A minibinder against a bacterial outer membrane beta-barrel protein

The target is an outer membrane protein beta-barrel domain-containing protein from Bacteria, and its sequence is: MMKKILFIAIVSLFSLKSFAGDGDKFFNLSGGWQWKNTVGVMAAMEFENKYHSAWEMYLNLSTTYAECPDHHRVDSKSFWDYKVFGFGAAYKPVITRGKNSTLRWRVGADLGANRGGFQANVNLGLEYNYAFRSGIQFFVLQRNDFIFWSRDHFRNGLFVGFKLPINN
The binder is a minibinder of 79 residues, and its starting sequence is: SEEKEEIREALREILKIAREKAKKAKSLKEKLSVLGDALVGLFVVFLAAAQEGDPSFLFDLLEEVENNEDFKEIIELLA

A model of the two together, with the target as the first chain:
């Protein structure tokens, strides 16, 4: 059976060759807010196929601020104490396309953690994309998260960001 | 543990190789492609780390990336 260090070495070589594919690749950055009191950032590698559906591998960092009506502002120390780090993947099939726009479903899953425990997340959503002439895309993602192994089981909100083309 | 140290070594190696490639990159697009490749590699490192069953270890790795000199150099090259 392959040792973990050998496995990691093989994956490191794979990651440095890029995922082989004939479709477009994007580096995505986004930030968002989810009701009631969660903010997050997401970084992703996206692979668009010839049918304009996409796969995504992503990292997510989110934090929850106080729900008390008197404490809507975020203190920087408290803010980082409630952070959750996650990593996962999503499939984003195309719904419809216009001249410079694309609308996709999103079905994603990730494993997240804070220092107290793991949580799992299944997310569904709609992603609107507008492509500029440069190939950069602006996107808005309406995201609905179903969370397991946590006190909060559902969050919904919006992420806004950009997709930067990284292939030729 | 020995397994955790192997995972840390893999993380450091991914970031070192990414920094070396990012220095050779001639355009922002090429530098972002290196960062994307590094993200994929780190994804697998985080998966291996999750198999250790210790959520604090995942956060330790995130903090190690934040403080890693090779990672900081990659970010500076993008600026």
């Amino acid at each position: 059976m392959m040792k973990k260090i050998l496995f990691i070495a093989i994956v490191s070589l794979f990651s440095l060759k890029s995922f082989a594919g004939d479709g477009d690749k994007f580096f995505n950055l986004s930030g968002g807010w989810q009701w009631k009191n969660t903010v997050g950032v997401m970084a992703a590698m996206e692979f668009e196929n010839k049918y304009h559906s996409a796969w995504e591998m992503y990292l997510n960092l989110s934090t929850t601020y106080a729900e008390c009506p008197d404490h809507h502002r975020v203190d920087s120390k408290s803010f980082w104490d409630y952070k959750v780090f996650g990593f996962g993947a999503a499939y984003k099939p195309v719904i419809t396309r216009g001249k410079n726009s694309t609308l996709r479903w999103r079905v994603g899953a990730d494993l997240g953690a804070n220092r107290g425990g793991f949580q799992a997340n299944v997310n569904l959503g709609l992603e609107y994309n507008y492509a500029f002439r440069s190939g950069i895309q602006f996107f808005v993602l309406q995201r609905n998260d179903f969370i397991f192994w946590s006190r909060d089981h559902f969050r919904n909100g919006l992420f806004v960001g950009f997709k930067l083309p990284i292939n030729n | 543990s020995e397994e955790k140290e192997e995972i840390r070594e893999a993380l450091r190696e991914i970031l070192k190789i990414a920094r070396e490639k990012a220095k050779k990159a001639k355009s922002l697009k090429e530098k972002l492609s290196v960062l994307g490749d590094a993200l994929v590699g780190l994804f697998v490192v985080f998966l291996a780390a999750a198999q250790e069953g210790d959520p604090s270890f995942l956060f330790d790795l995130l903090e190690e990336v934040e403080n890693n000199e090779d990672f900081k150099e990659i970010i500076e090259l993008l600026a």
Everything below, structures and outcomes alike, was computed rather than measured: a model predicted each complex, and its score for the interface ranked the designs.

The first variant carried two changes, K to F at position 21 on the binder's helix 1 and K to I at position 29 on helix 2. It ranked lower than the starting design, which remained the template. K21 had made no steady contact, while F21 lay against the target's F14 and K17. At position 29, both the old lysine and the new isoleucine rested on the target's I166. Since that contact survived, the loss of lysine's positive charge may have mattered more than the loss of any greasy surface.

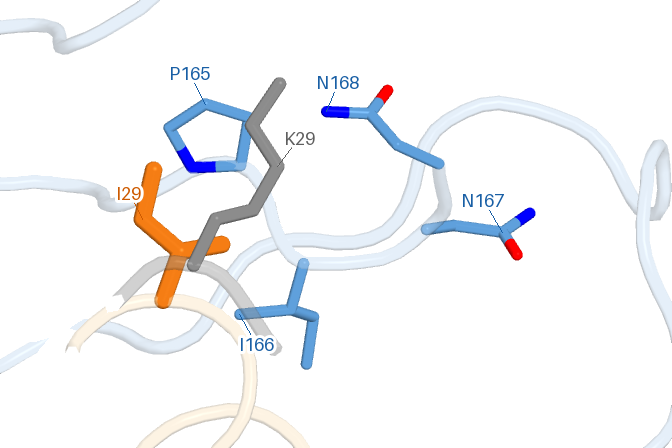
K to I at position 29, with the old side chain in gray, the new one in orange and the target's P165, I166, N167 and N168 in blue. Dashes in these pictures mark polar contacts in a single prediction; the discussion ignores those that don't recur across predictions.

Next came E to Q at position 9 on helix 1, with D to P at position 60 and E to D at position 63, both on helix 3. The combination was predicted to be severely damaging, and the template did not change. In the template, D60 and E63 both formed salt bridges with the target's R115. The model found no reliable placement for the variant, so there are no new contacts to compare. Proline has no charge to offer R115, which probably contributed.

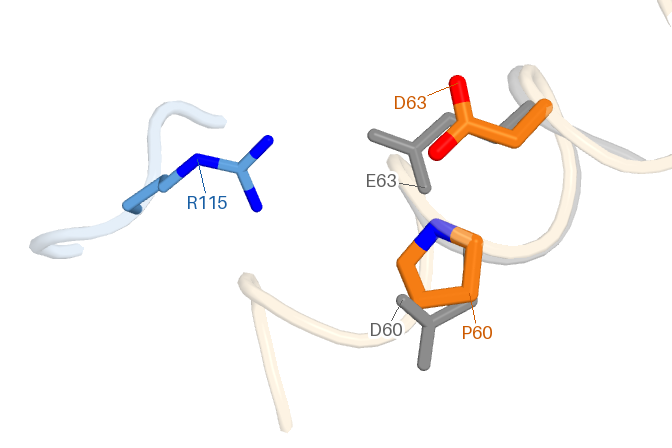
D to P at position 60 and E to D at position 63, shown with the target's R115.

Two positions on helix 2 were then changed to threonine, S to T at position 33 and D to T at position 37. This variant was inferior by the score and was not carried forward. D37 had hydrogen-bonded to the target's S18; T37 lay against the target's L13 and L16 instead. T33 only grazed L16 and I166, where S33 had rested on I166. The binder's K29 gained a contact with N167. The lost hydrogen bond at position 37 is a plausible reason for the lower rank.

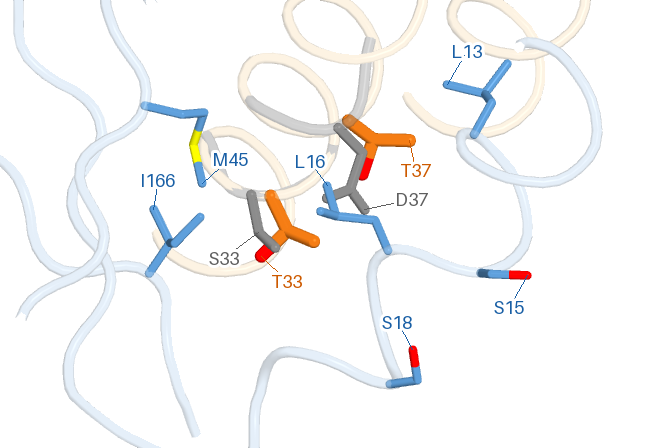
S to T at position 33 and D to T at position 37, with the target's L13, S15, L16, S18, M45 and I166.

The following variant combined V to F at position 40 with E to Y at position 52, both on helix 2. It ranked far lower, leaving the template in place. V40 had touched the target's F19 and M57; F40 kept M57 and exchanged F19 for M45. Y52 made only a glancing contact with the target's K3. Elsewhere, the binder's L39 gained F27 and its L58 lost F87. These modest shifts do not explain so large a drop, though phenylalanine's extra bulk at position 40 may have been hard to accommodate.

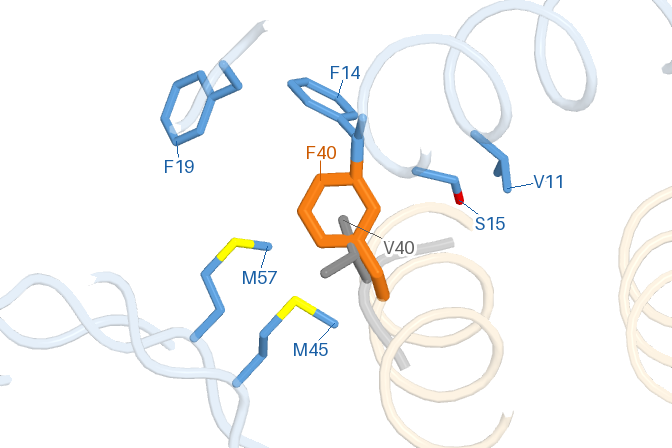
V to F at position 40, with the target's V11, F14, S15, F19, M45 and M57.

Three changes followed: D to N at position 37, F to A at position 43 and L to F at position 58. Together they were computed to be highly unfavorable, so the template stood. In it, F43 on helix 2 covered the target's M57, F87 and G88, and L58 on helix 3 covered F87 and F118. The variant's predicted complex was too uncertain to read contacts from. Alanine offers much less surface than phenylalanine, which may be part of the cost, but the three changes cannot be separated.

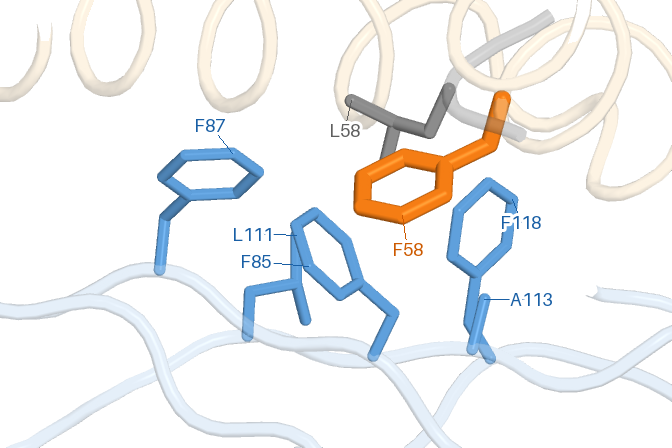
L to F at position 58, with the target's F85, F87, L111, A113 and F118.

Two helix 2 residues were next made into threonine, L to T at position 32 and F to T at position 43. The pair was predicted to be advantageous, and this variant became the template. T32 kept L32's contacts with the target's F27 and L164 and added I166. T43 kept M57 but gave up F87 and G88. Nearby, the side chain of the binder's K29 now hydrogen-bonded to the backbone of N168, and L39 gained F27 and M45. The new contacts around positions 29 and 39 may have outweighed the loss at 43, but nothing here isolates either threonine.

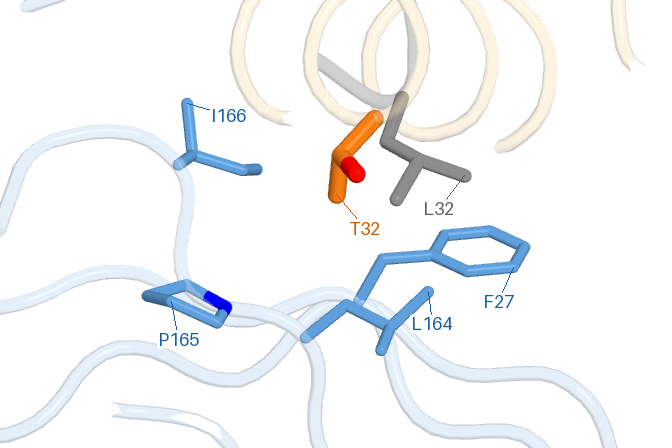
L to T at position 32, with the target's F27, L164, P165 and I166.

On the new template, E to A at position 3 and E to R at position 6, both on helix 1, were joined by L to H at position 58. The variant ranked far lower and was dropped. E3 had made no steady contact, E6 had rested on the target's K3, and L58 had covered F87 and F118. No trustworthy arrangement was predicted for the replacements. Arginine would bring a positive charge towards the positive K3, and this may have hurt.

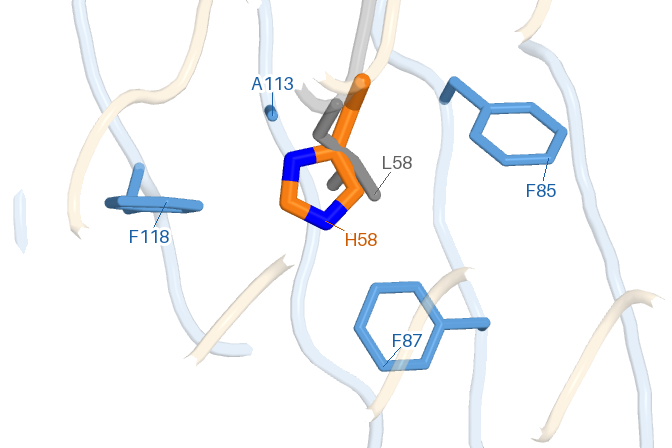
L to H at position 58, with the target's F85, F87, A113 and F118.

The next variant put phenylalanine back with T to F at position 43 and added S to D at position 56, at the start of helix 3. It was superior by the score and became the template. F43 again covered the target's M57, F87 and G88. D56 kept the backbone hydrogen bond that S56 had made to R115, and its side chain formed a salt bridge with R115 in place of serine's hydrogen bond. The binder's E6 lost its contact with K3. An added negative charge facing R115 is a likely part of the gain, though the two changes came together.

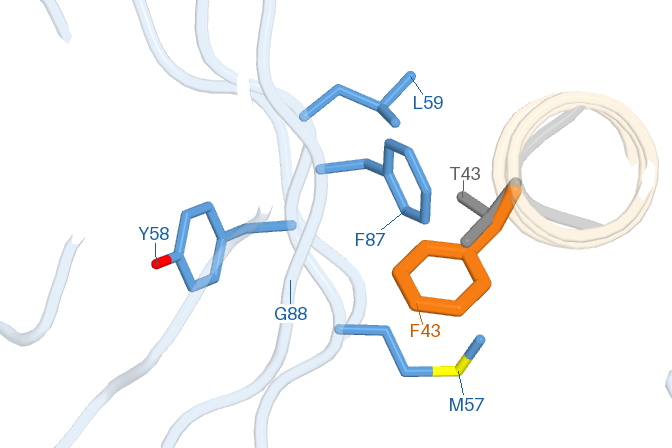
T to F at position 43, with the target's M57, Y58, L59, F87 and G88.

K to R at position 16 on helix 1 and L to V at position 47 on helix 2 were tried next. They were predicted to be tolerated, with no real change in rank, and the template was kept. Neither K16 nor R16 held a steady contact. V47 still lay against the target's F87, as L47 had, and the binder's L58 gained F118. Both changes preserved the character of the side chain, positive in one case and greasy in the other, which fits the neutral result.

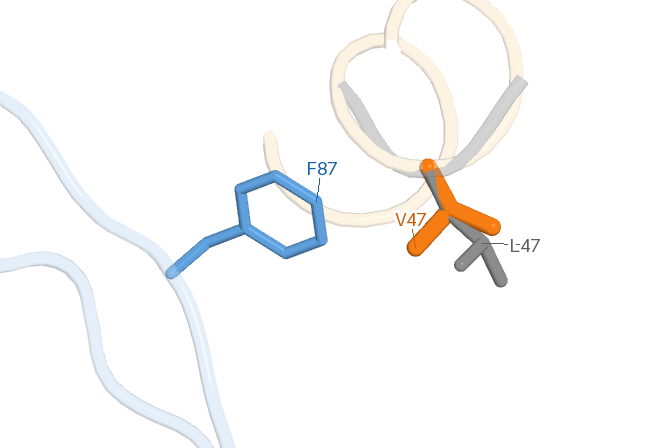
L to V at position 47, with the target's F87.

I to L at position 14 on helix 1 was then paired with D to N at position 37. This variant ranked level with the template, which was retained. I14 had touched the target's V11; L14 reached the target's I10 and F14. D37 had by now only brushed S15 and L16, whereas N37's side chain hydrogen-bonded to the backbone of L13 and also lay against F14. The binder's E6 and E9 both gained K3, I17 gained F14, and L39 lost M45. The contacts do not show why these gains brought no improvement.

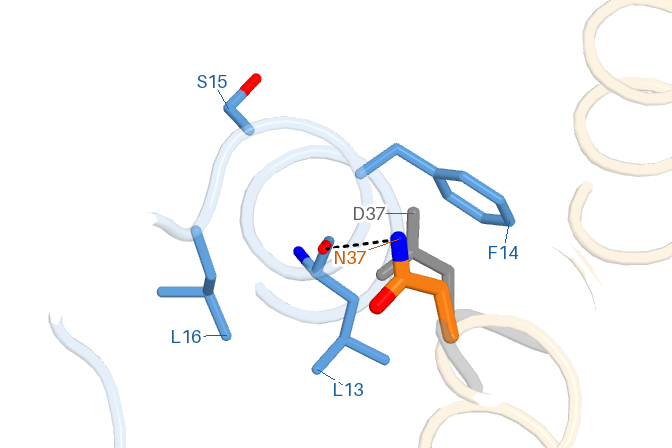
D to N at position 37, with the target's L13, F14, S15 and L16.

Another variant had K to M at position 29 and L to F at position 35, both on helix 2, plus D to Y at position 54 in the loop before helix 3. It was predicted to be strongly damaging, and the template was unchanged. K29's side chain had hydrogen-bonded to the backbone of the target's N168, L35 had rested on F27, and D54 had only skimmed F118. The variant gave no dependable complex. Methionine cannot make lysine's hydrogen bond, a probable part of the loss.

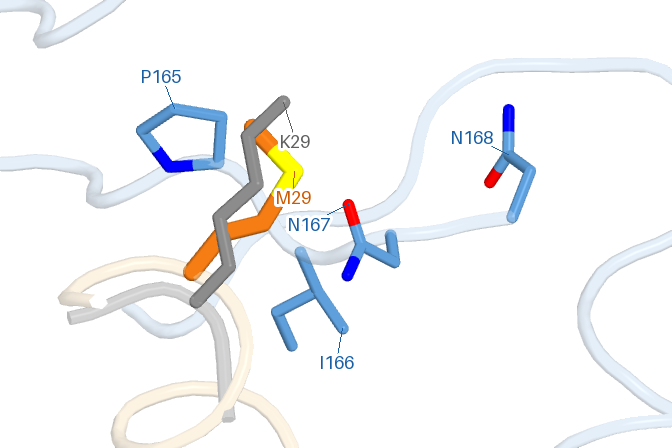
K to M at position 29, with the target's P165, I166, N167 and N168.

A to I at position 18 on helix 1 was combined with T to V at position 32 and L to V at position 47. The set was computed to be neutral and was not carried forward. V32 held the same target residues as T32, L164 and I166, and V47 stayed on F87. I18 came only marginally near L13, and the binder's F46 lost L59. Valine and threonine are similar in size, which may be why position 32 accepted either.

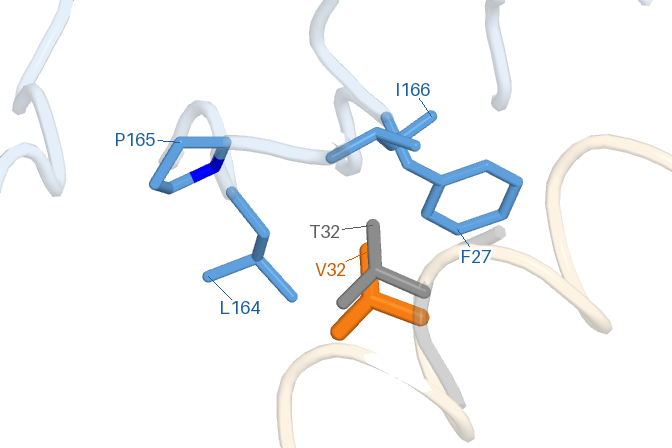
T to V at position 32, with the target's F27, L164, P165 and I166.

Next were I to M at position 14, L to H at position 35 and F to Y at position 59 on helix 3. The variant ranked lower, and the template remained. M14 gained the target's I10 and F14 in place of V11, and H35 stayed on F27. Y59 kept K83, N114 and R115 but lost F85 and A113. Elsewhere, the binder's E6 gained K3 and its L42 gained L59. Putting more polar side chains beside greasy target residues may have cost more than these contacts returned.

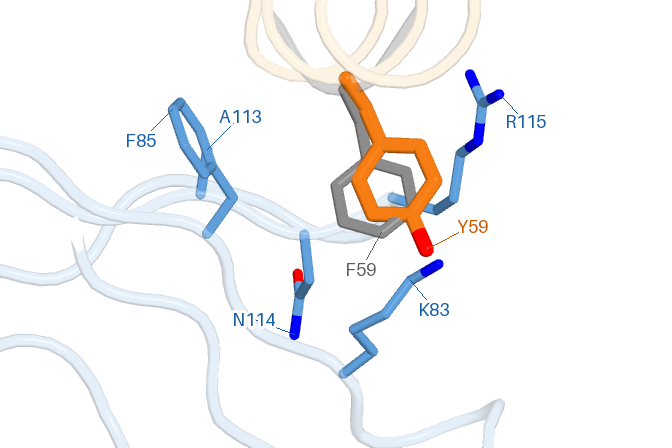
F to Y at position 59, with the target's K83, F85, A113, N114 and R115.

D to L at position 37 and E to F at position 63 came next. The pair was predicted to be damaging, and the template held. L37 merely skirted the target's L13 and L16, much as D37 had skirted S15 and L16. E63 had formed a salt bridge with R115; F63 lay against the target's W80 instead. The binder's L58 gained F118. Losing a negative charge opposite R115 is the likeliest reason for the drop.

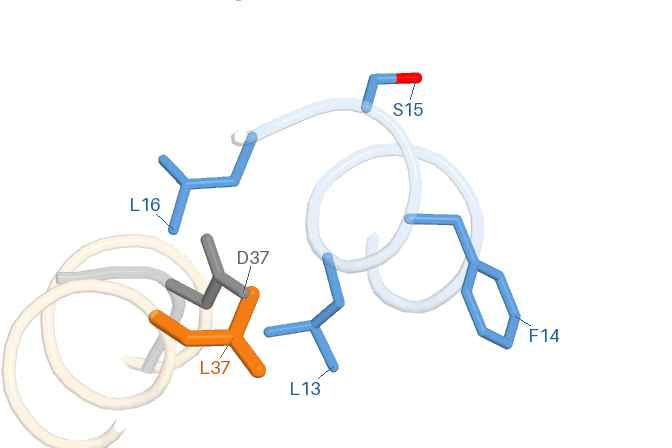
D to L at position 37, with the target's L13, F14, S15 and L16.

The variant after that had G to F at position 36 on helix 2 and F to E at position 59. It was far inferior by the score and was set aside. F36 gained the target's K25, M45, F47 and I166, where G36 had only brushed F27 and M45. E59 kept N114 and R115 but lost K83, F85 and A113. The binder's V40 gained M45, L58 gained F118 and F46 lost L59. Glutamate's charge could suit R115, but it probably sits poorly beside the greasy residues around it.

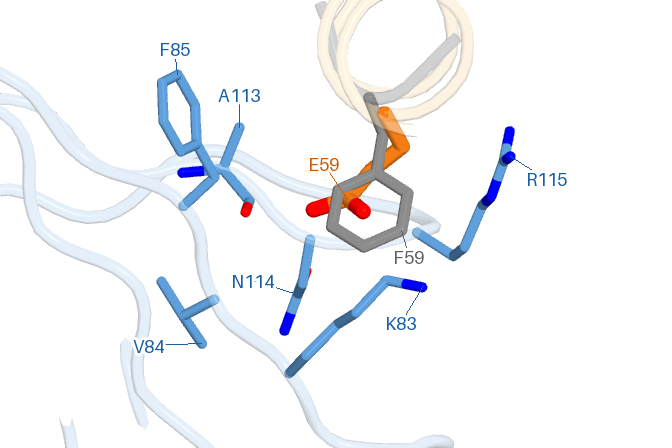
F to E at position 59, with the target's K83, V84, F85, A113, N114 and R115.

T to V at position 32 returned, this time with D to W at position 56. The result was computed to be very unfavorable, and the template was kept. V32 held L164 and I166 and added F27. W56 still lay on the target's R115, and its side chain hydrogen-bonded to R115's backbone, but the salt bridge was gone. The binder's D60 and E63 lost their salt bridges with R115 too, while L58 gained F118. Since V32 had been tolerated before, the loss of charge pairing around R115 is the more likely cause.

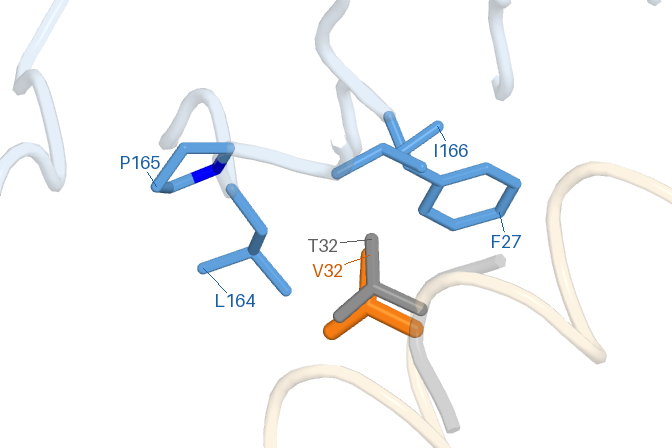
T to V at position 32, with the target's F27, L164, P165 and I166.

E to D at position 9, F to Y at position 46 and F to L at position 59 were then combined. The variant ranked higher and became the template. E9 had only skimmed the target's K4, and D9 made no steady contact. Y46 kept F85 and F87 but lost L59. L59 of the binder kept N114 and R115, the same two residues E59 had kept, but as a greasy side chain. P55 gained A113 and L58 gained F118. Leucine's smaller size may have let these neighbors settle closer, though the three changes were not separated.

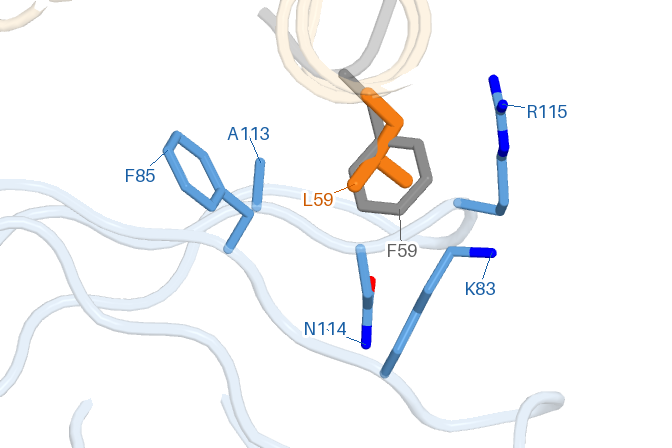
F to L at position 59, with the target's K83, F85, A113, N114 and R115.

That variant is the overall best, predicted to rank far above the start, and it differs by L32T, S56D, E9D, F46Y and F59L: SEEKEEIRDALREILKIAREKAKKAKSLKEKTSVLGDALVGLFVVYLAAAQEGDPDFLLDLLEEVENNEDFKEIIELLA

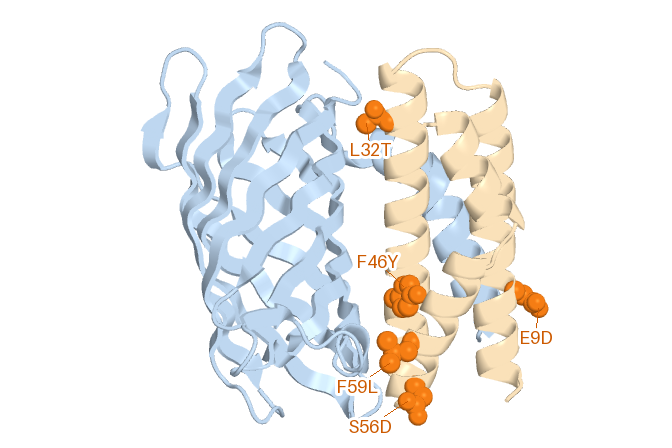
The whole final complex, with the target in pale blue, the binder in pale orange and the side chains that differ from the start as orange spheres.

The predictions favor a binder that meets this target with two kinds of surface. The first is greasy and runs along helix 2. L35 and L39 cover the target's F27 and the strand residues near it, while F43, Y46 and L47 cover M57, F85 and F87. Position 47 accepted leucine or valine, and position 32 accepted threonine or valine. Phenylalanine at 43 looks preferable, with some doubt, because threonine there was also part of a variant that ranked higher. Valine at 40 and glycine at 36 are best left alone, since phenylalanine at either came with a large predicted loss.

The second surface is acidic and sits on helix 3, where D56, D60 and E63 surround the target's R115. Variants that removed one of these charges all ranked lower, so negative side chains are favored here. Between them, positions 58 and 59 favor leucine: histidine or phenylalanine at 58, and tyrosine or glutamate at 59, appeared only in variants that ranked lower, always with other changes. At the edge, lysine at 29 is favored for its hydrogen bond to the backbone of N168, and both greasy replacements came with losses. Position 37 tolerated asparagine in one pairing, while threonine and leucine there accompanied lower ranks. In short, the predictions favor keeping the helix 2 face greasy without overfilling it, and keeping negative charge around R115.